Tuning a nanobody against a bacterial DUF2255 domain-containing protein

The target, a bacterial DUF2255 domain-containing protein: MTSNILNIAIDLPKLLIRQAIQPLRLALRKSTTLPDTQQELAELVNHSLKHQIRAGFTHRFIDILFVTVGNRVFCRRYTYGEPSWHSAFLIDPAGQVKLDKTIVTIKAQQPEDMDTIVPAVNQAYADKLKKLGARFMLAGAVEPRAQESTMELILDNQGEKR

The starting nanobody: QVQLQESGGGLVQPGGSLRLSCTASESIDNLIYVGWYRQISGKERELVARIFKIFGAEDYSDSVKGRFTITRDNTKNTVYLQMNSLKRGDTAVYYCNARKEEERNTANIWGQGTQVTVSS

Folding the sequences together gives this model.
């Protein structure tokens, strides 16, 4: 029995609540929780193996590689055929990402600070591809056309803002 | 643990074709890549081809580009290596290989190997 509610201690009601609630809350967050903040979205990206994106809400998801710089989430084109997710997001920023089994609503936009953020995004791709053993993909991920395709993904949380 | 089961090796004449299969014990969508290495007698294992989960990207050694094609079938958890225009220098033991990201590190998983012999 892993419940600590019954066992402790000096300020018993408060201590029992903290002891029992914290482990359950962590377990629930790991297994099923949608991100509530941009930081949580970035963390989910970093801990997810399968990354997918779609413009809008009815298209099929396509495979993609997200990278993070701090709490910011980015992606780039790897193929340049049409129709494309990138072209669609330029028309309407609403869409979704799928991170393993979790679907998250986002808006995609070109970064407002493209000139200053692109070098950091390049480095994030280099680090990620090295970790995956996929260095042969790096030239394509950081070539000028790929850099120009950089999109930033911002959590579009329908929840209350207080 | 992920297990890999190879099949399809054998004896073939120069210019011939073979198709190798590698079936994983769990979804290949959970793997960073699945692919093939080979060990030519007296040499170290070398990459032949691998297919990554990201973009379905394919990575080939220079010695097989244009002759070998790697594909995957997610519904069968299987990766195929179509080997065309085989040469005597392709004679080797071919090993299926997969890489899986775990929380602390990555795991490399190897099959038992299948012999491909190109001889007349």
């Amino acid at each position: 029995m892993t419940s600590n509610i019954l066992n402790i201690a000096i300020d018993l009601p408060k201590l029992l609540i903290r002891q029992a609630i914290q482990p359950l809350r962590l377990a629930l967050r790991k297994s099923t929780t949608l991100p509530d903040t941009q930081q949580e979205l970035a963390e989910l990206v970093n801990h997810s193996l399968k990354h997918q994106i779609r413009a809008g809400f009815t298209h099929r998801f396509i495979d993609i590689l997200f990278v993070t710089v701090g709490n910011r989430v980015f992606c780039r084109r790897y193929t340049y055929g049409e129709p494309s997710w990138h072209s669609a997001f330029l028309i309407d920023p609403a869409g979704q990402v799928k991170l393993d089994k979790t679907i998250v609503t986002i808006k995609a936009q070109q970064p407002e600070d493209m000139d200053t953020i692109v070098p950091a995004v390049n480095q994030a791709y280099a680090d990620k591809l090295k970790k995956l053993g996929a260095r042969f993909m790096l030239a394509g991920a950081v070539e000028p056309r790929a850099q120009e395709s950089t999109m930033e993904l911002i959590l579009d949380n329908q929840g209350e803002k207080r | 643990q992920v297990q890999l089961q190879e099949s399809g090796g054998g004896l073939v004449q120069p210019g011939g074709s073979l198709r190798l299969s590698c079936t994983a014990s769990e979804s290949i969508d959970n793997l960073i890549y699945v692919g093939w290495y080979r060990q030519i007698s007296g040499k170290e294992r070398e990459l032949v081809a691998r297919i990554f989960k990201i973009f379905g990207a394919e990575d080939y050694s220079d010695s097989v580009k244009g002759r070998f094609t790697i594909t995957r079938d997610n519904t069968k958890n299987t990766v195929y290596l179509q080997m065309n225009s085989l040469k005597r220098g392709d004679t080797a033991v071919y090993y299926c290989n997969a890489r899986k990201e775990e929380e602390r590190n990555t795991a490399n998983i190897w099959g038992q190997g299948t012999q491909v012999t190109v001889s007349s």

The site comprised target residues His47, Lys131, Leu132, Phe136 and Met137 in helices, Lys50 in a strand, and Leu49, Asp63, Ile64, Leu65, Tyr78, Gly133 and Ala134 in loops. Numbering is sequential along each chain, not by an antibody scheme, and mutations always refer to the nanobody. Every structure and effect on binding here was computed, not measured.

The first variant was Val34Ile/Phe55Leu/Glu101Met, one mutation in each CDR. The old residues had no reliable contacts, since the starting nanobody could not be placed with confidence. The variant ranked higher and became the parent sequence. Leu55 rested against target Asp63, Ile64, Tyr78 and Met137, and Met101 against Leu49 and Lys131, while Ile34 made no consistent contact. Aliphatic side chains probably suited these largely nonpolar patches, though no mutation was isolated.

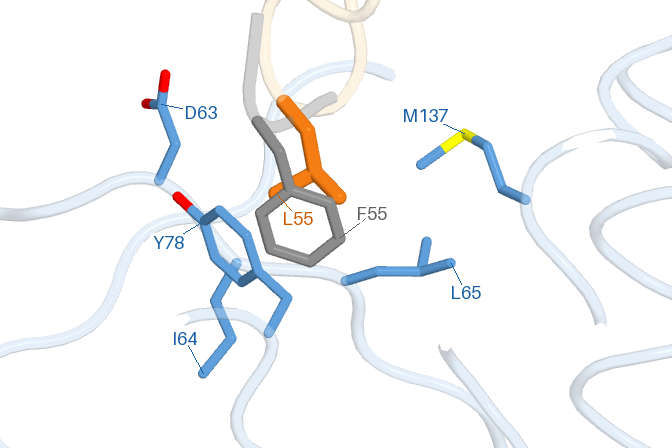
Phe55Leu beside target Asp63, Ile64, Leu65, Tyr78 and Met137, with the old side chain gray, the new one orange and target residues blue. Dashes in these pictures mark polar contacts in a single prediction; a bond that most other predictions lack is treated as absent in the text.

Ile54Pro/Ala57Pro changed CDR2, where Ile54 lay against target Leu65 and Leu132, and Ala57 against Met137. The pair was predicted to be severely damaging. No dependable binding mode remained, perhaps because proline restricted the backbone around Leu55.

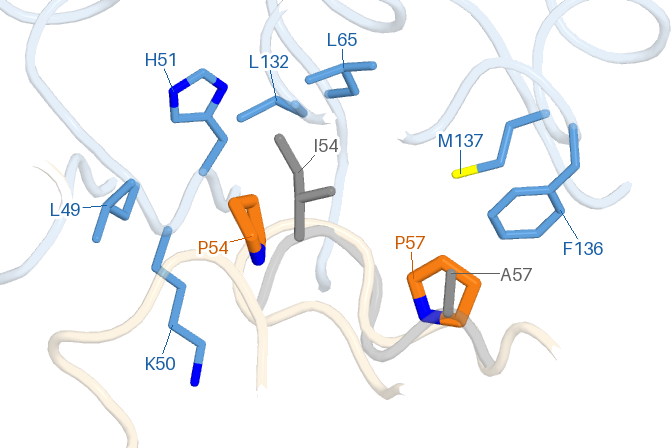
Ile54Pro/Ala57Pro overlaid on the parent's pose, near target Leu49, Leu65, Leu132 and Met137.

In Ile32Arg/Tyr33Ser/Lys53Arg, CDR1's Ile32 had contacted target Leu132, which Tyr33 only grazed. Lys53 in CDR2 had met target Leu49 and the like-charged Lys50. This variant ranked lower, and its placement was uncertain. It plausibly gave up nonpolar contact while keeping a positive charge beside the target lysine.

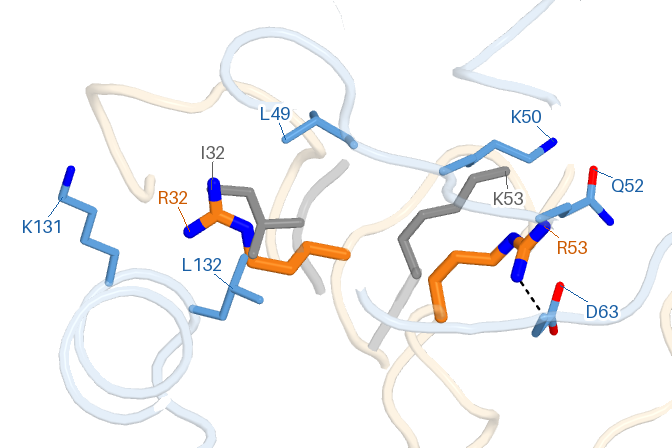
Lys53Arg and Ile32Arg with target Leu49, Lys50, Lys131 and Leu132.

Tyr33Phe/Arg50Phe altered the same lightly engaged tyrosine and CDR2's Arg50, which hydrogen-bonded to the backbone of target Gly133. It ranked far lower, with no credible pose. Phenylalanine's side chain cannot make that bond, which may have contributed.

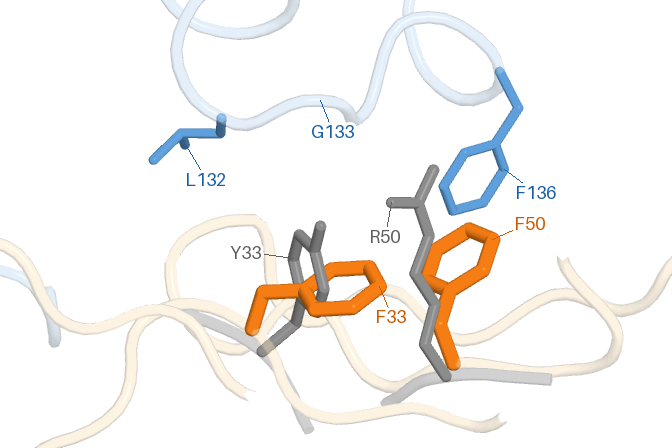
Tyr33Phe/Arg50Phe overlaid on the parent's pose, with target Leu132, Gly133 and Phe136.

Phe52Gln/Leu55Lys replaced two CDR2 residues: Phe52 covered target Gly133, Ala134 and Phe136, and Leu55 occupied the patch around Ile64 and Tyr78. The change was expected to hurt badly. The nanobody lost its defined position, probably because polar side chains matched these hydrophobic surfaces poorly.

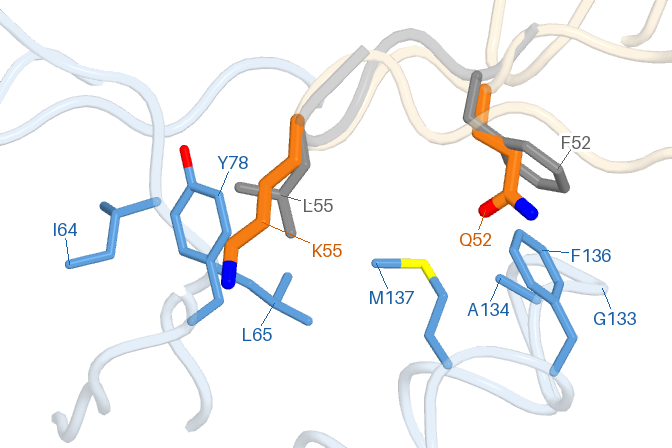
Phe52Gln/Leu55Lys overlaid on the parent's pose, near target Ile64, Tyr78, Ala134 and Phe136.

Phe52Tyr/Leu55Gly addressed those same two contacts. It fell far below the parent sequence, and no trustworthy complex emerged. Glycine removed the leucine's packing surface and tyrosine added a hydroxyl near nonpolar residues, so either could have been responsible.

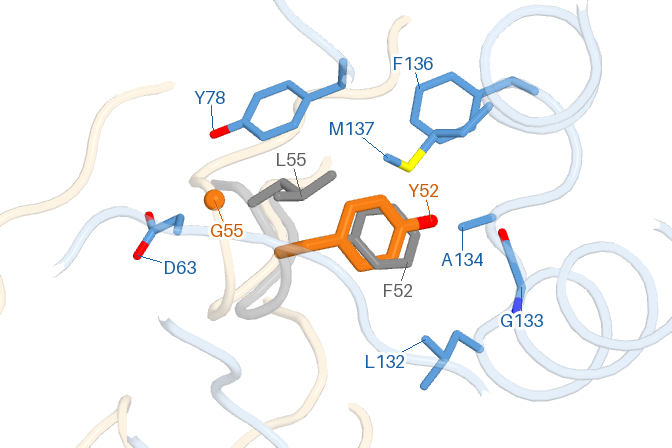
Phe52Tyr/Leu55Gly overlaid on the parent's pose, near target Asp63, Tyr78, Phe136 and Met137.

Tyr33Asn/Arg50His returned to the tyrosine grazing target Leu132 and the arginine bonded to Gly133. It was predicted to be tolerated, ranking about level, and was not adopted. Asn33 still brushed Leu132, and His50 lightly touched Gly133 and Phe136. The arginine's hydrogen bond thus appeared dispensable here, so its loss alone probably did not explain Tyr33Phe/Arg50Phe.

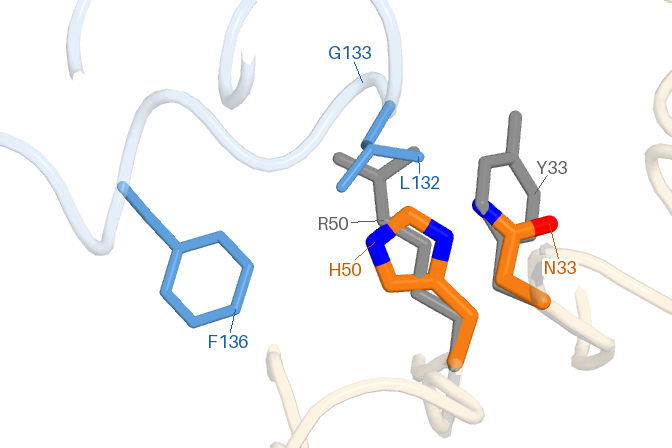
Tyr33Asn/Arg50His with target Leu132, Gly133 and Phe136, the parent overlaid on the new pose.

Tyr33Phe/Gly56Asn paired the tyrosine near target Leu132 with a CDR2 glycine that had no stable contact. The combination was predicted to be advantageous and became the parent sequence. Phe33 still only grazed Leu132, but Asn56 hydrogen-bonded to target Asp63. That polar bond beside the Leu55 patch was the likelier source of the gain, although it was not tested alone.

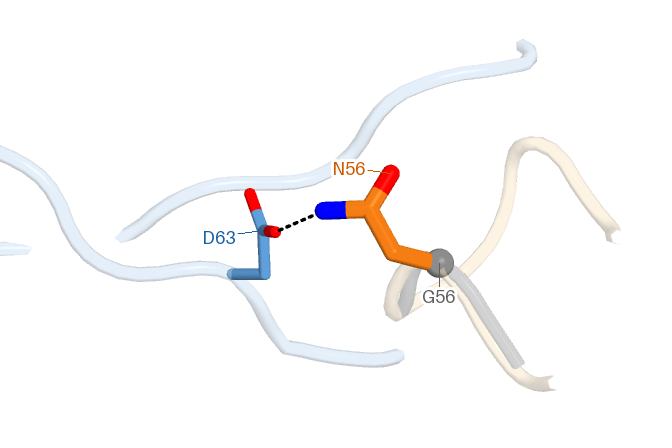
Gly56Asn beside target Asp63.

Asp29Glu/Arg50Asp changed a CDR1 aspartate that skimmed target Leu49, along with the arginine bonded to Gly133. It ranked far lower and could not be placed reliably. A short acidic side chain at position 50 may have been unfavorable near the target's backbone carbonyls, where histidine had been accommodated.

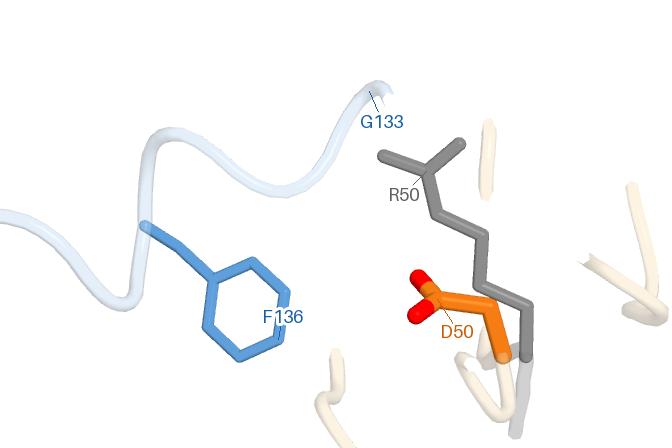
Arg50Asp overlaid on the parent's pose, with target Gly133 and Phe136.

Leu55Tyr/Asp59Phe/Met101Val involved the leucine at the target's Ile64 patch, CDR2's Asp59 against Phe136, and Met101, by then only brushing Leu49, Lys131 and Leu132. The set was predicted to be strongly damaging. Tyr55 kept the leucine's partners and added packing and a backbone hydrogen bond with target Leu65, Phe59 stayed on Phe136, and Val101 grazed Leu49. However, Asn56 lost its bond to Asp63. The larger ring may have shifted the loop, but the contacts hardly explained so large a drop.

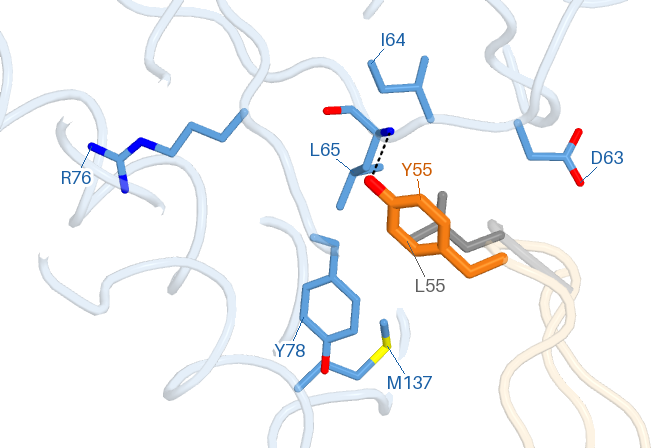
Leu55Tyr among target Asp63, Ile64, Leu65, Tyr78 and Met137.

Ala57Val/Glu102Val/Glu103Asp replaced the alanine on target Met137 and two CDR3 glutamates without steady partners. It was expected to help and was carried forward. Val57 lightly touched Phe136 and Met137, Asp103 grazed His47, and Val102 stayed free. Elsewhere in CDR3, Arg99 bonded to the backbone of target Lys131, the backbone of Arg104 bonded to that lysine, and Thr106 leaned against it. The benefit may therefore have come indirectly, through a repositioned loop.

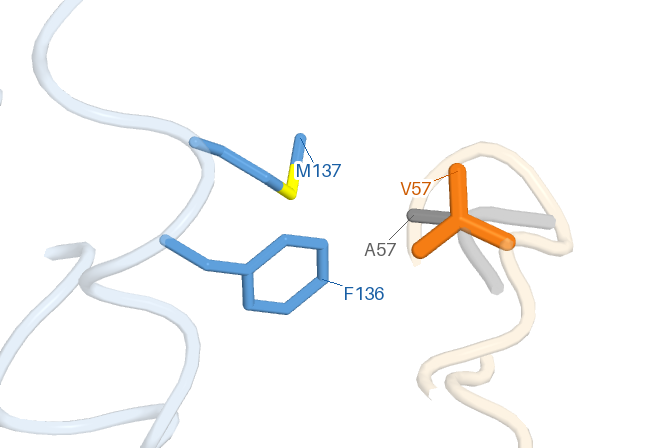
Ala57Val beside target Phe136 and Met137.

Phe33Pro/Leu55Met changed the ring skimming target Leu132 and the leucine against Asp63, Ile64, Tyr78 and Met137. This variant ranked far lower, leaving no convincing pose. Proline could have distorted CDR1, or flexible methionine could have fitted less well than leucine.

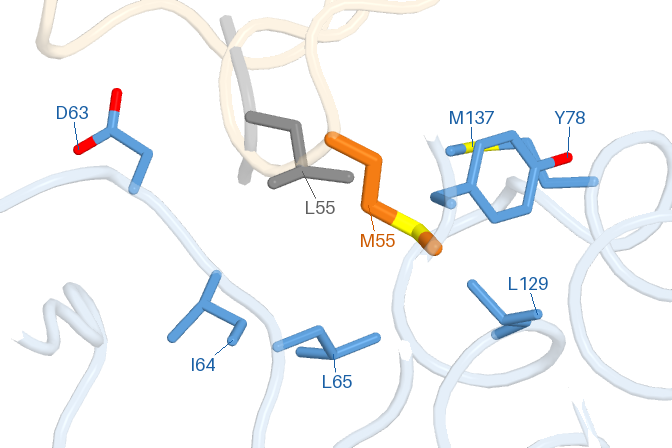
Leu55Met among target Asp63, Ile64, Leu65, Tyr78 and Met137.

Asp59Phe/Arg99Gly/Arg104Lys altered the aspartate on target Phe136 and both arginines bonded to Lys131. The ranking was essentially unchanged, and the parent sequence stayed. Phe59 kept the Phe136 contact, Lys104 kept the backbone bond, and Gly99 had no steady partner. Meanwhile Thr106 traded packing for a hydrogen bond to the Lys131 backbone, and Phe33 settled onto Leu132, possibly compensating for Arg99.

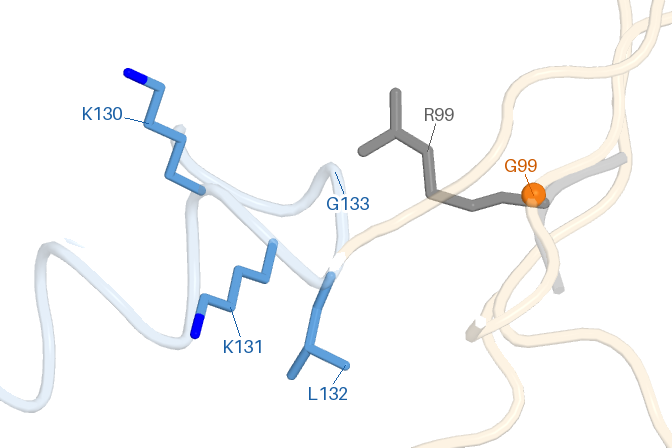
Arg99Gly near target Lys130, Lys131, Leu132 and Gly133.

In Arg104Asp/Asn105Asp, the CDR3 arginine had bonded to target Lys131 through its backbone, and the asparagine had just reached that lysine. The pair ranked far higher and became the parent sequence. Asp104 retained the backbone bond, while Asp105 had no lasting contact. Phe33 gained packing against target Gly133, Ala134 and Phe136, whereas Phe52 lost its packing with Gly133, and Lys53 with Leu49 and Lys50. Negative charge near Lys131 plausibly helped, although no salt bridge appeared and the shifted packing may also have mattered.

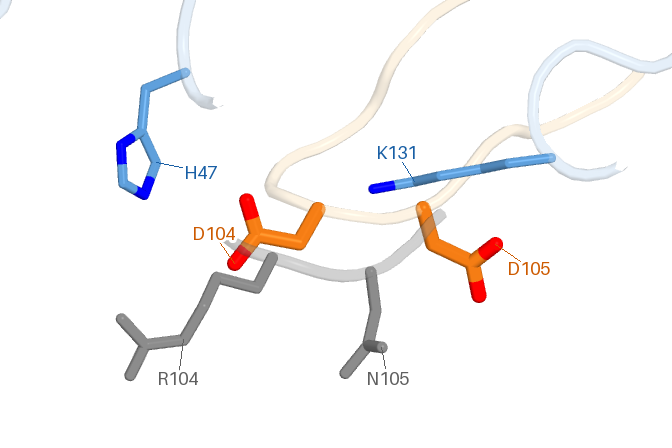
Arg104Asp/Asn105Asp with target His47 and Lys131.

Ile54Asp/Val57Ile changed CDR2 residues that now rested on target Leu49 and on Phe136 and Met137, respectively. It was expected to hurt greatly, and the binding mode became uncertain. Placing a carboxylate against leucine was the more obvious liability, though extra bulk at position 57 could not be excluded.

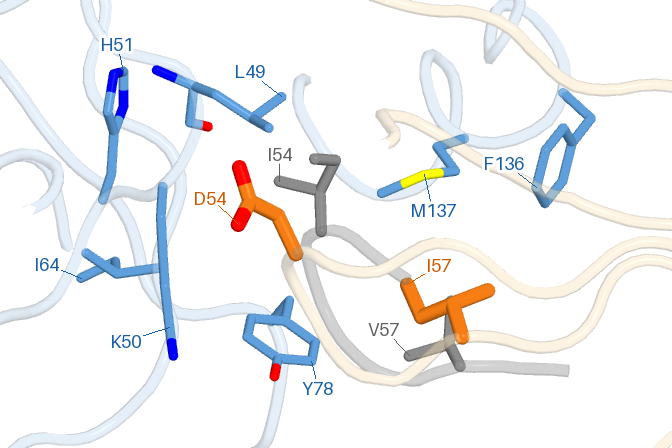
Ile54Asp/Val57Ile near target Leu49, Lys50, Phe136 and Met137.

Asn30Arg/Phe33Asn/Arg50Gln replaced a CDR1 asparagine grazing target Leu49, the ring covering Gly133, Ala134 and Phe136, and Arg50, now only brushing Gly133 and Phe136. It ranked lower. Arg30 and Gln50 kept those faint contacts, and Asn33 hydrogen-bonded to the backbone of target Leu132. That bond probably did not repay the lost aromatic packing, which had not yet formed when Asn33 was tolerated earlier.

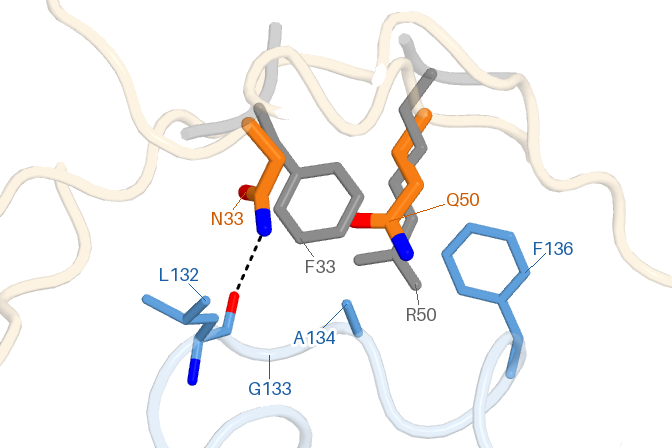
Phe33Asn and Arg50Gln with target Leu132, Gly133, Ala134 and Phe136.

The best design was the parent sequence established by Arg104Asp/Asn105Asp. It carried Tyr33Phe/Val34Ile/Phe55Leu/Gly56Asn/Ala57Val/Glu101Met/Glu102Val/Glu103Asp/Arg104Asp/Asn105Asp, ranked far above the start and had a confidently predicted interface.

Its sequence: QVQLQESGGGLVQPGGSLRLSCTASESIDNLIFIGWYRQISGKERELVARIFKILNVEDYSDSVKGRFTITRDNTKNTVYLQMNSLKRGDTAVYYCNARKMVDDDTANIWGQGTQVTVSS

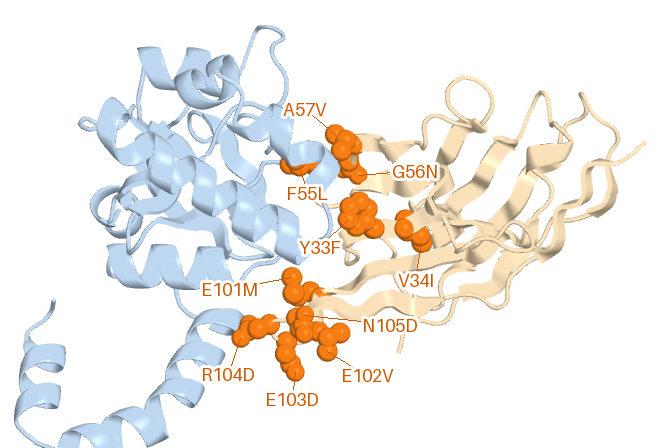
The final complex, with the target pale blue, the nanobody pale orange and side chains differing from the start as orange spheres.

Overall, the predictions favored a hydrophobic interface centered on CDR2. Aromatic Phe52 and Phe33 covered the target surface around Ala134 and Phe136, and Leu55 fitted against Asp63, Ile64 and Tyr78. Nonpolar Ile54 and Met101 met target Leu49, Ile32 met Leu132, and Val57 met Phe136 and Met137. Around this core, the predictions favored a hydrogen-bonding Asn56 facing target Asp63 and acidic residues at 104 and 105 near Lys131. Backbone-mediated bonds linked Lys53, Arg99 and Asp104 to target Lys50, Leu132 and Lys131, respectively, though positions 59 and 99 appeared permissive.

The predictions disfavored variants with proline at 33, 54 or 57, polar replacements at 32, 52 or 54, phenylalanine or aspartate at 50, or lysine, glycine, tyrosine or methionine in place of Leu55. Because those mutations all came in combinations, each individual preference remains an inference.